The target is the probable septum site-determining protein MinC from Fusobacteriota.

Target sequence: MLKGVKEGISIEINNYNEDIKELKDKLKNKDFLGEDVDFILRRKDKKYFREIYDLVNEYGYDAYILKDEEEKEEVEEEKTLIVKKTVRSGTRIEFDGNIVIVGDVNPGSEIFADGDVYIYGRARGIIHAGRKGDITRRILALGMEVNQIRIGNIYAKGDGGLKKGVSETAYVEDGRIVLQEYKWI

Starting minibinder: QNLGYRDQVIKFFKELLAEVREKIKKAEADKNIDEAELEDYKQKEQLLILMIEHVKNNPKWKDVQ

In silico complex, binder last:
């Protein structure tokens, strides 16, 4: 699909065969194209760049991959880091999104996420969800035996209010961390 | 891969769910089952169901469809 933009003609590949055919048809019809027009490919379409560059070059045009603000207009999906192992003591994991651990989080480990933290295993050590202040985030685990948890700016210490060995969900309610056992269905 | 988006994470949880359900099936067929081990598998199954539900119903998890 071709679109006119400030920098030239934007190429978006959503259906390769149809979109390449459209590009070829436009390149053969000089009346639709200006003489000093560049073609611009989205970063997510970069796997097609060599073919598109060669194609437009045959007709005397140039192509390049968009670098800046137009990629920014796409709504970014919140990313999730998946760690498929037990987190060993002394390990610190930080991520600007959600974190999923497939394994235990051992004592002396530290987990810091901008989003949710999901632990398919026992949670120990220090767990921080919603690191940028988002108190709507949750921490889920098979059991929470943590030294400290934080959600957004709300803090709870393991000695002071956390049930050990049975809790599966931590969240903020009325300005404090609440641990809720998973109810059997 | 160690990075994922919403639908990839849901798919991954469903794969883990299928694995634990096979372990439950095998354990329930075992005459000499360790009841504590079976209970541990059932807790893991329920946790995965909850994780999938939270991801599906949480508007903070953006969907790239």
């Amino acid at each position: 699909m071709l679109k006119g933009v400030k920098e030239g003609i934007s190429i978006e590949i959503n259906n390769y065969n149809e979109d390449i055919k459209e590009l070829k048809d436009k390149l053969k019809n000089k009346d639709f194209l200006g003489e000093d027009v560049d073609f611009i490919l989205r970063r997510k379409d970069k796997k097609y760049f060599r073919e598109i560059y060669d194609l437009v070059n045959e007709y005397g045009y140039d192509a390049y991959i968009l670098k800046d603000e137009e990629e920014k207009e796409e709504v970014e999906e919140e990313k999730t880091l998946i760690v498929k192992k037990t987190v060993r003591s002394g390990t610190r994991i930080e991520f600007d999104g959600n974190i999923v651990i497939v394994g235990d989080v051992n004592p002396g480990s530290e987990i810091f996420a901008d989003g949710d933290v999901y632990i398919y295993g026992r949670a120990r050590g220090i767990i921080h969800a919603g690191r940028k202040g988002d108190i709507t985030r949750r921490i889920l685990a098979l059991g929470m035996e943590v030294n400290q948890i934080r959600i957004g700016n709300i803090y709870a210490k393991g000695d002071g209010g956390l049930k050990k060995g049975v809790s599966e969900t931590a969240y903020v309610e009325d300005g404090r961390i609440v641990l809720q056992e998973y109810k059997w269905i | 891969q160690n990075l994922g988006y919403r639908d990839q994470v849901i798919k991954f949880f469903k794969e883990l769910l299928a694995e634990v359900r096979e372990k439950i099936k095998k354990a329930e067929a075992d005459k000499n089952i360790d009841e504590a081990e079976l209970e541990d598998y059932k807790q893991k199954e329920q946790l995965l169901i909850l994780m999938i539900e939270h991801v599906k119903n949480n508007p903070k998890w953006k969907d790239v469809q």

All structures and outcomes here come from a prediction model rather than from measurement, and real binding may differ.

In round 1, might the F12D, L50M, K60H variant be expected to bind the target more poorly than the starting design?

Prediction: Yes, poorer binding is expected, so the starting sequence remains the working design. Binder Phe12 rests on the target's Ile82, Lys84 and Val102, whereas Asp12 offers only a salt bridge to Lys84. Met50 adds contact with target Thr169, and His60 trades a salt bridge to target Asp134 for a hydrogen bond to Arg137. The binder shifts, and Asn2 and Leu3 of its N-terminal strand lose their hold. Removing the aromatic ring is a plausible cause, though not an isolated one.

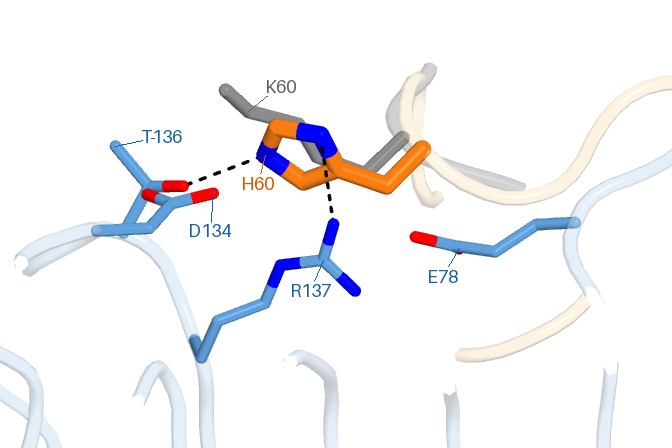
K60H (old side chain gray, new orange) is shown with target Glu78, Asp134 and Arg137 (blue). In every panel, a dashed line is a polar contact in that particular model; the description keeps to bonds found in a majority of the models.

In round 2, would the N58Q, V64Q variant bind better or worse than the working design?

Prediction: Better, and this becomes the working design. Binder Asn58, in the loop after the second helix, only grazes the target's Asp116; the longer Gln58 hydrogen-bonds to it, as does binder His54 in the shifted pose. Gln64 gives up valine's contact with target Glu77, and binder Lys60 lets go of Asp134 and Arg137. Satisfying the Asp116 carboxylate may outweigh those losses.

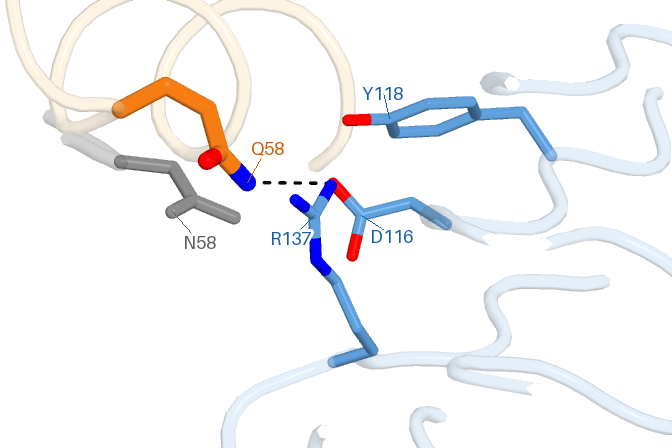
N58Q is shown with target Asp116, Tyr118 and Arg137.

For round 3, how would you characterise the binding outcome of K14E, K60S and W61K?

Prediction: Impaired binding. Binder positions 14 and 60 make no lasting target contact before or after. Trp61, in the C-terminal loop, lies against the target's Val75 and Glu77, and Lys61 finds no replacement partner. The binder's N-terminal strand also loses contacts. The broad indole ring may be the missing support.

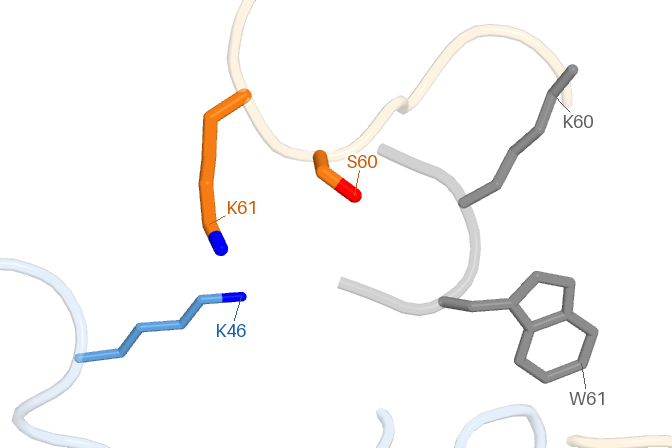
W61K and K60S are shown with target Lys46.

In round 4, might the Y5R, V9E variant be expected to bind more poorly?

Prediction: Yes, binding should weaken. Binder Tyr5, just after the strand, lies on the target's Glu77 and Lys79, while Arg5 only brushes Glu77 and Glu78. In the first helix, Glu9 keeps valine's contact with target Thr80 and adds hydrogen bonds to Thr80 and Asn98, but binder Arg6 loses its backbone bond to Glu77. The new bonds may not repay the cost of drawing a carboxylate out of water.

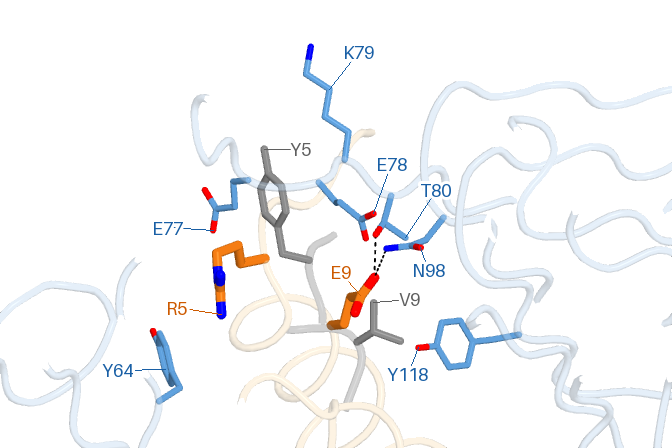
Y5R and V9E are shown with target Glu77, Lys79, Thr80 and Asn98.

In round 5, would the Y5V, L50Y variant bind better or worse than the working design?

Prediction: Much worse, with no reliable placement on the target. Valine removes the ring that binder Tyr5 lays on target Glu77 and Lys79. In the second helix, binder Leu50 sits against target Tyr182, where a rigid tyrosine may not fit. Without a dependable structure, that remains a guess.

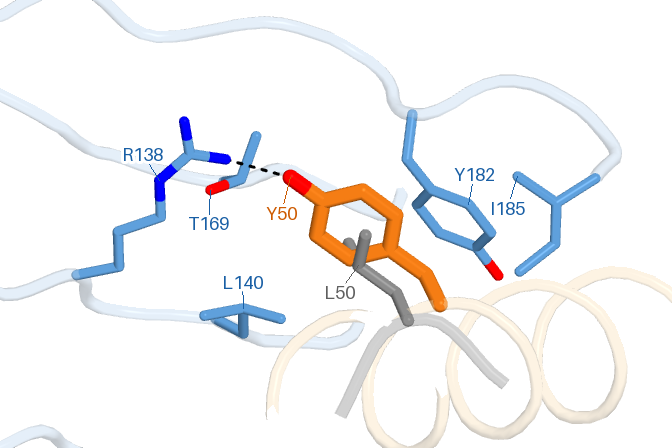
L50Y is shown with target Arg138, Leu140 and Tyr182.

For round 6, what binding outcome is expected of I10R and D40N?

Prediction: Severely impaired binding. Binder Ile10, in the first helix, has no regular partner, whereas Arg10 forms a salt bridge with the target's Asp62. Binder position 40 grazes target Leu142 either way. The binder moves, however, losing Asn2's backbone bond to target Ile82 and Leu3's packing on Leu81 and Phe95. A new charge pair seems poor compensation for that anchor.

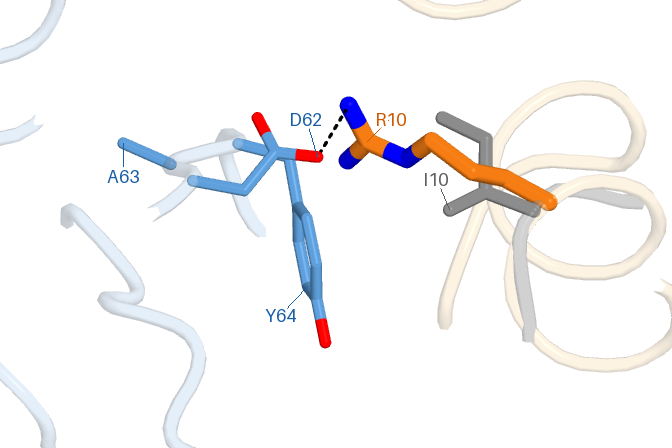
I10R is shown with target Asp62, Ala63 and Tyr64.

In round 7, might the R6H, F12Y variant be expected to bind more poorly?

Prediction: No; binding should be similar, and the working design stays. Binder position 6 bonds to the target's Glu77 through its backbone, which histidine can do as well as arginine. Tyr12 covers target Ile82, Lys84 and Val102 just as phenylalanine does, suggesting that this patch accepts either ring. Binder Met51 loses touch with target Ile119 at no evident cost.

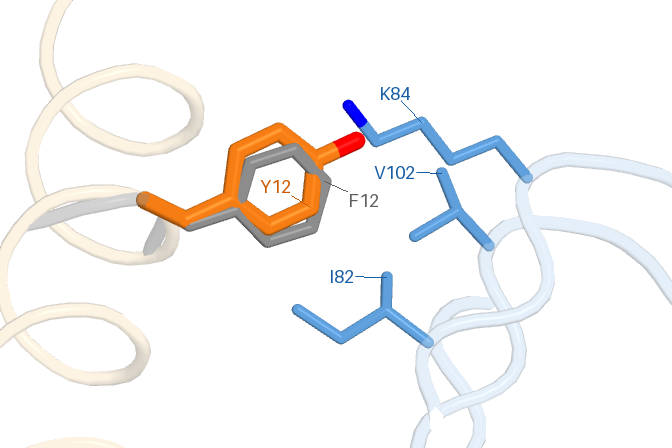
F12Y is shown with target Ile82, Lys84 and Val102.

In round 8, would the L48F, L50F, V55T variant bind better or worse than the working design?

Prediction: Far worse, and no trustworthy complex emerges. All three positions lie in the binder's second helix, where Leu48, Leu50 and Val55 meet the target's Tyr120, Tyr182 and Tyr118, respectively. The phenylalanines may crowd these rings, and threonine brings a hydroxyl into a nonpolar contact, but their effects cannot be separated.

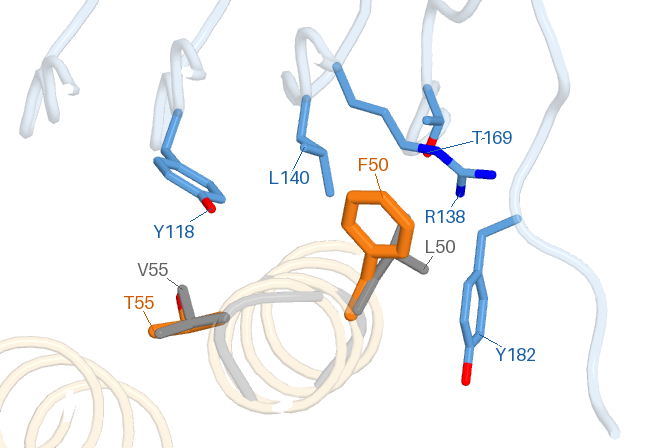
L50F and V55T are shown with target Tyr118, Leu140 and Tyr182.

For round 9, how would you characterise the binding outcome of Q43Y and Q58H?

Prediction: Greatly impaired binding. Binder Gln43, in the second helix, only skims the target's Leu142 and Gly165; Tyr43 settles on Gly165, Val166 and Lys183 and makes a backbone hydrogen bond with Ser167. His58 abandons glutamine's bond to target Asp116 for the backbone of Thr136. The pose shifts and the binder's strand loses contacts, so the local gains may come at the expense of the overall fit.

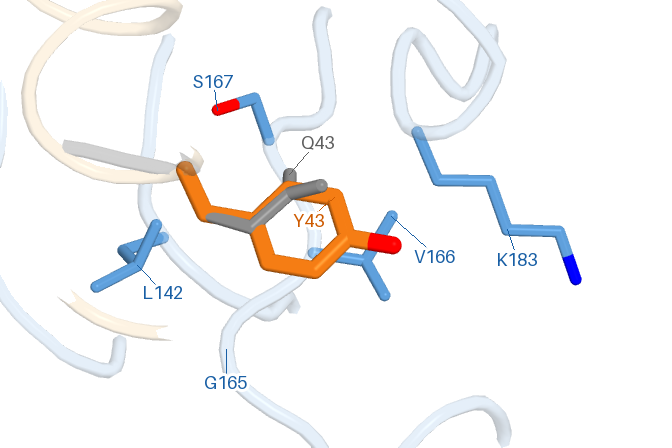
Q43Y is shown with target Gly165, Val166, Ser167 and Lys183.

In round 10, might the Q1Y, D40F, K60S variant be expected to bind more poorly?

Prediction: Yes, poorer binding is expected. At the binder's N-terminus, Gln1 brushes the target's Ile82, while Tyr1 rests on Val83. Phe40 meets target Leu142 more fully than aspartate does, and binder position 60 stays clear of the target. The pose shifts, but these contacts do not explain the decline.

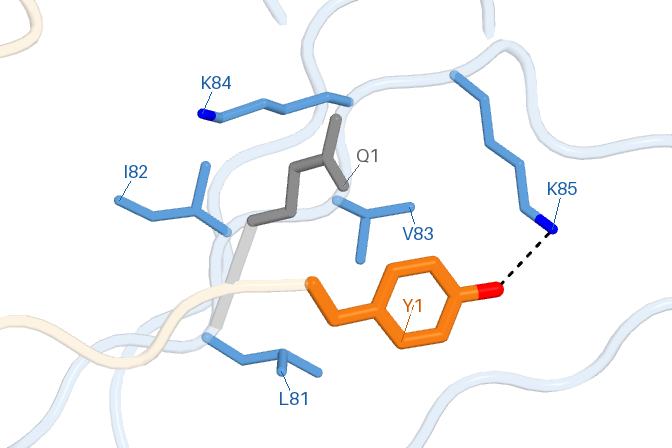
Q1Y is shown with target Leu81, Ile82 and Val83.

In round 11, would the V9L, K44P variant bind better or worse than the working design?

Prediction: Much worse. Binder Val9 sits on the target's Thr80, whereas Leu9 only grazes Thr80, Val100 and Tyr118. Pro44 keeps lysine's contacts with target Tyr120 and Leu142, but proline lacks a backbone amide hydrogen and may distort the second helix. The binder shifts, and its Asn2 and Leu3 again lose their partners.

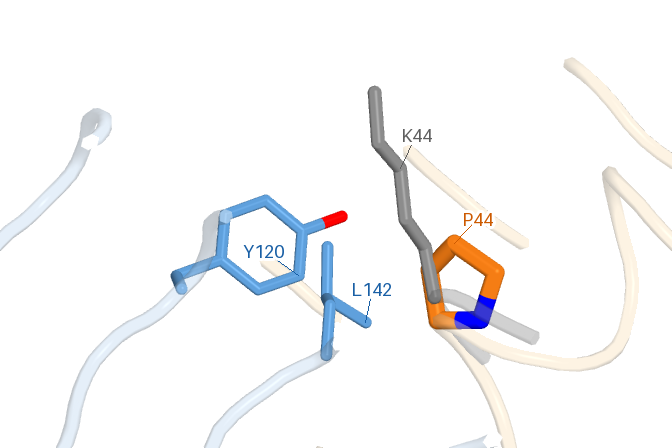
K44P is shown with target Tyr120 and Leu142.

For round 12, what binding outcome is expected of Y5W, K11P and K14I?

Prediction: Impaired binding. Trp5 leaves tyrosine's place on the target's Glu77 and Lys79 for Asn98 and Tyr118. The binder's strand slips by one residue, so Gln1 replaces Asn2 opposite target Ile82, and Leu3 comes off Leu81 and Phe95. Binder positions 11 and 14 stay off the target, though proline could disturb the first helix. The new strand alignment may be less favorable.

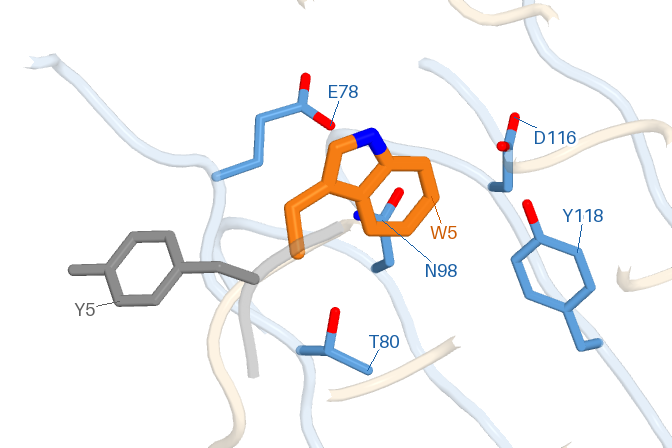
Y5W is shown with target Thr80, Asn98 and Tyr118.

In round 13, might the D7E, Q46E variant be expected to bind more poorly?

Prediction: Yes, binding should weaken. In the binder's second helix, Gln46 lies against the target's Tyr182 and Trp184, and Glu46 keeps only Trp184 as the pose shifts. Binder Asp7 has no stable partner, while Glu7 just reaches target Glu77. Negative charge probably suits neither the aromatic patch nor that acidic loop.

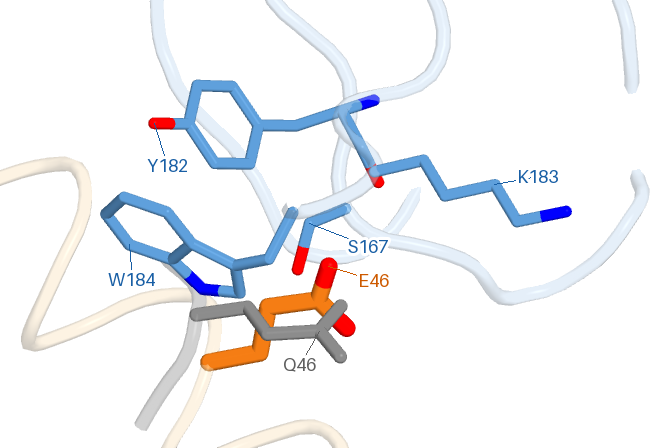
Q46E is shown with target Tyr182, Lys183 and Trp184.

In round 14, would the L47F, L50E variant bind better or worse than the working design?

Prediction: Far worse, with no dependable binding arrangement. Binder Leu47 nestles among the target's Tyr120, Leu140, Ala141 and Leu142, where phenylalanine may be too bulky. Glu50 puts a charge where leucine meets target Tyr182. Either substitution could spoil the nonpolar face of the second helix.

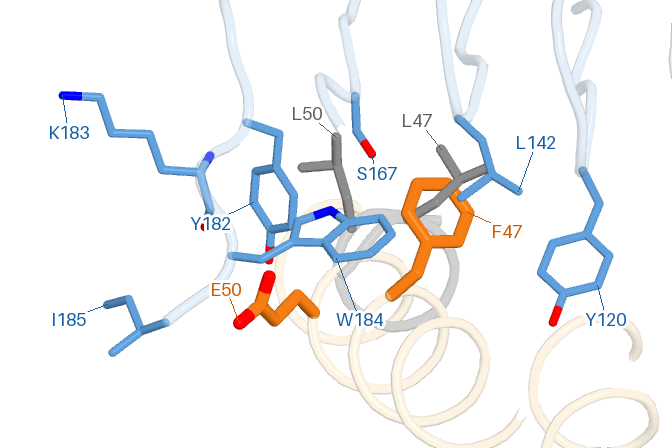
L47F and L50E are shown with target Tyr120, Leu142 and Tyr182.

For round 15, how would you characterise the binding outcome of F13A and L48F?

Prediction: Severely impaired binding, and the binder cannot be placed with confidence. Its Phe13, in the first helix, covers the target's Val100 and Tyr118, so alanine would probably leave a hollow. Phe48 again replaces the leucine lying on target Tyr120. Both variants carrying L48F fare very badly, but neither tests it alone.

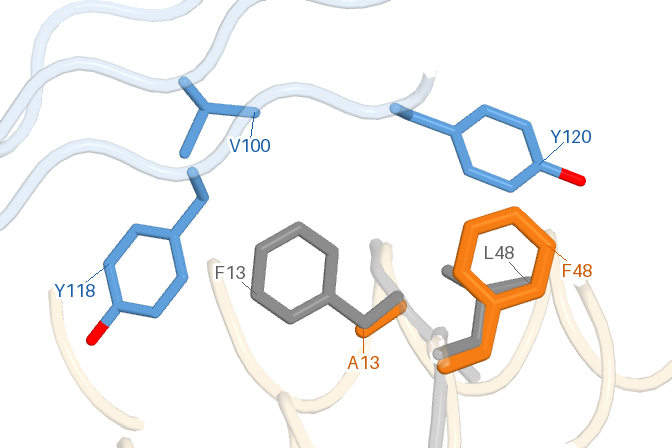
F13A and L48F are shown with target Val100, Tyr118 and Tyr120.

In round 16, might the Y5K, Q43N, Q46I variant be expected to bind more poorly?

Prediction: No; it should bind better, and it becomes the working design. Ile46 keeps glutamine's contacts with the target's Tyr182 and Trp184 and adds Ser167 and Lys183, plausibly because a branched nonpolar side chain suits this aromatic surface. Asn43 turns a glancing contact with target Gly165 into packing and a hydrogen bond to its backbone. Lys5 keeps target Glu77 but not Lys79, so a ring is dispensable here. In the shifted pose, binder Lys14 forms a salt bridge with target Asp62, and binder Arg21 hydrogen-bonds to target Tyr53 and Asn57. No single substitution can take the credit.

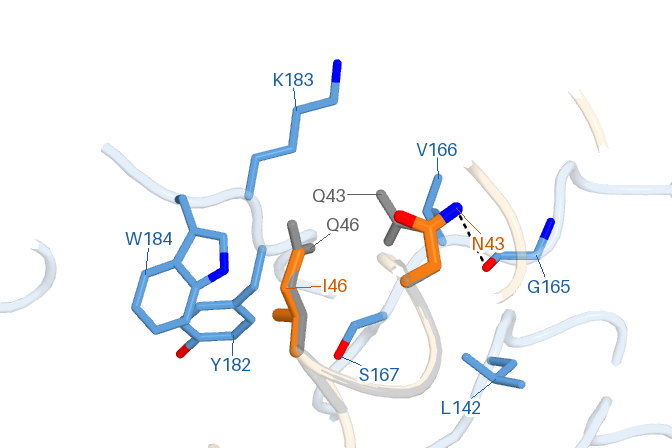
Q46I and Q43N are shown with target Gly165, Ser167, Tyr182 and Trp184.

In round 17, would the I49L, E53Q, H54Q variant bind better or worse than the working design?

Prediction: Neither; about the same, so the working design stays. Along the binder's second helix, Leu49 keeps isoleucine's contact with the target's Trp184 but loses Tyr53, and Gln53 rests on target Tyr64 as glutamate does. Gln54 reproduces histidine's hydrogen bonds to target Lys67 and Asp116. Binder Gln58 regains a bond to Asp116 and adds one to Tyr118, without a net benefit. These conservative exchanges appear to do much the same jobs.

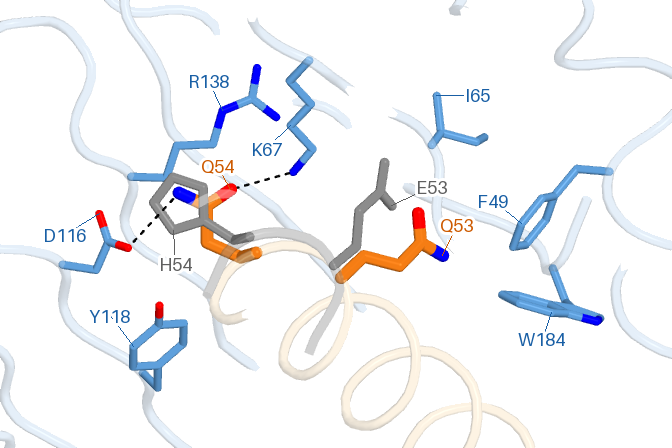
H54Q and E53Q are shown with target Lys67, Asp116, Tyr118 and Arg138.

The best design overall is that of round 16, carrying Y5K, Q43N, Q46I, N58Q and V64Q. It is predicted to bind far better than the starting design, with a confidently modelled interface.

Final sequence: QNLGKRDQVIKFFKELLAEVREKIKKAEADKNIDEAELEDYKNKEILLILMIEHVKNQPKWKDQQ

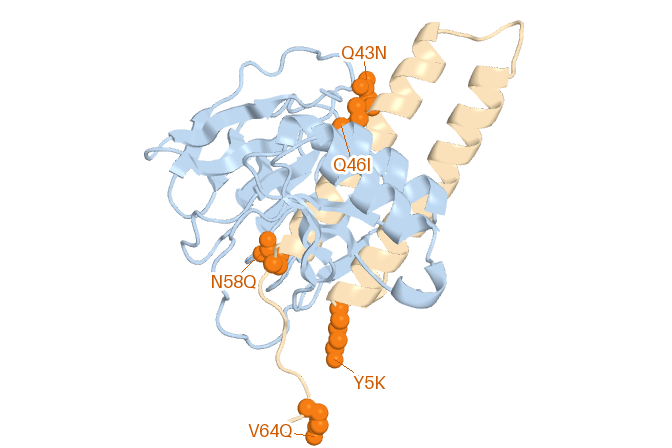
The final complex shows the target in pale blue and the binder in pale orange, with substituted side chains as orange spheres.

What does this target want from a binder?

The predictions favor a short strand at binder positions 2 to 4, paired with the target's Thr80 to Ile82, with Leu3 on Leu81 and Phe95. Every variant seen to lose the Asn2 and Leu3 contacts is predicted to bind worse. They also favor a broad nonpolar face: Val9, phenylalanine or tyrosine at 12 and Phe13 in the binder's first helix, and Ile46, Leu47, Leu48, Leu50, Met51 and Val55 in its second. Together these cover the target's Val100, Val102, Tyr118, Tyr120, Leu140, Tyr182 and Trp184.

Around that core, the predictions favor polar partners: binder Asn43 for the backbone of target Gly165, histidine or glutamine at 54 for target Lys67 and Asp116, and binder Lys14 for target Asp62. Trp61 seems worth keeping against the target's loop around Glu77.

Since substitutions always come in groups, the cautions are inferences. The predictions disfavor acidic side chains at binder positions 9, 12, 46 and 50, rings in place of Leu47, Leu48 or Leu50, proline within the helices, and new peripheral contacts that displace the strand.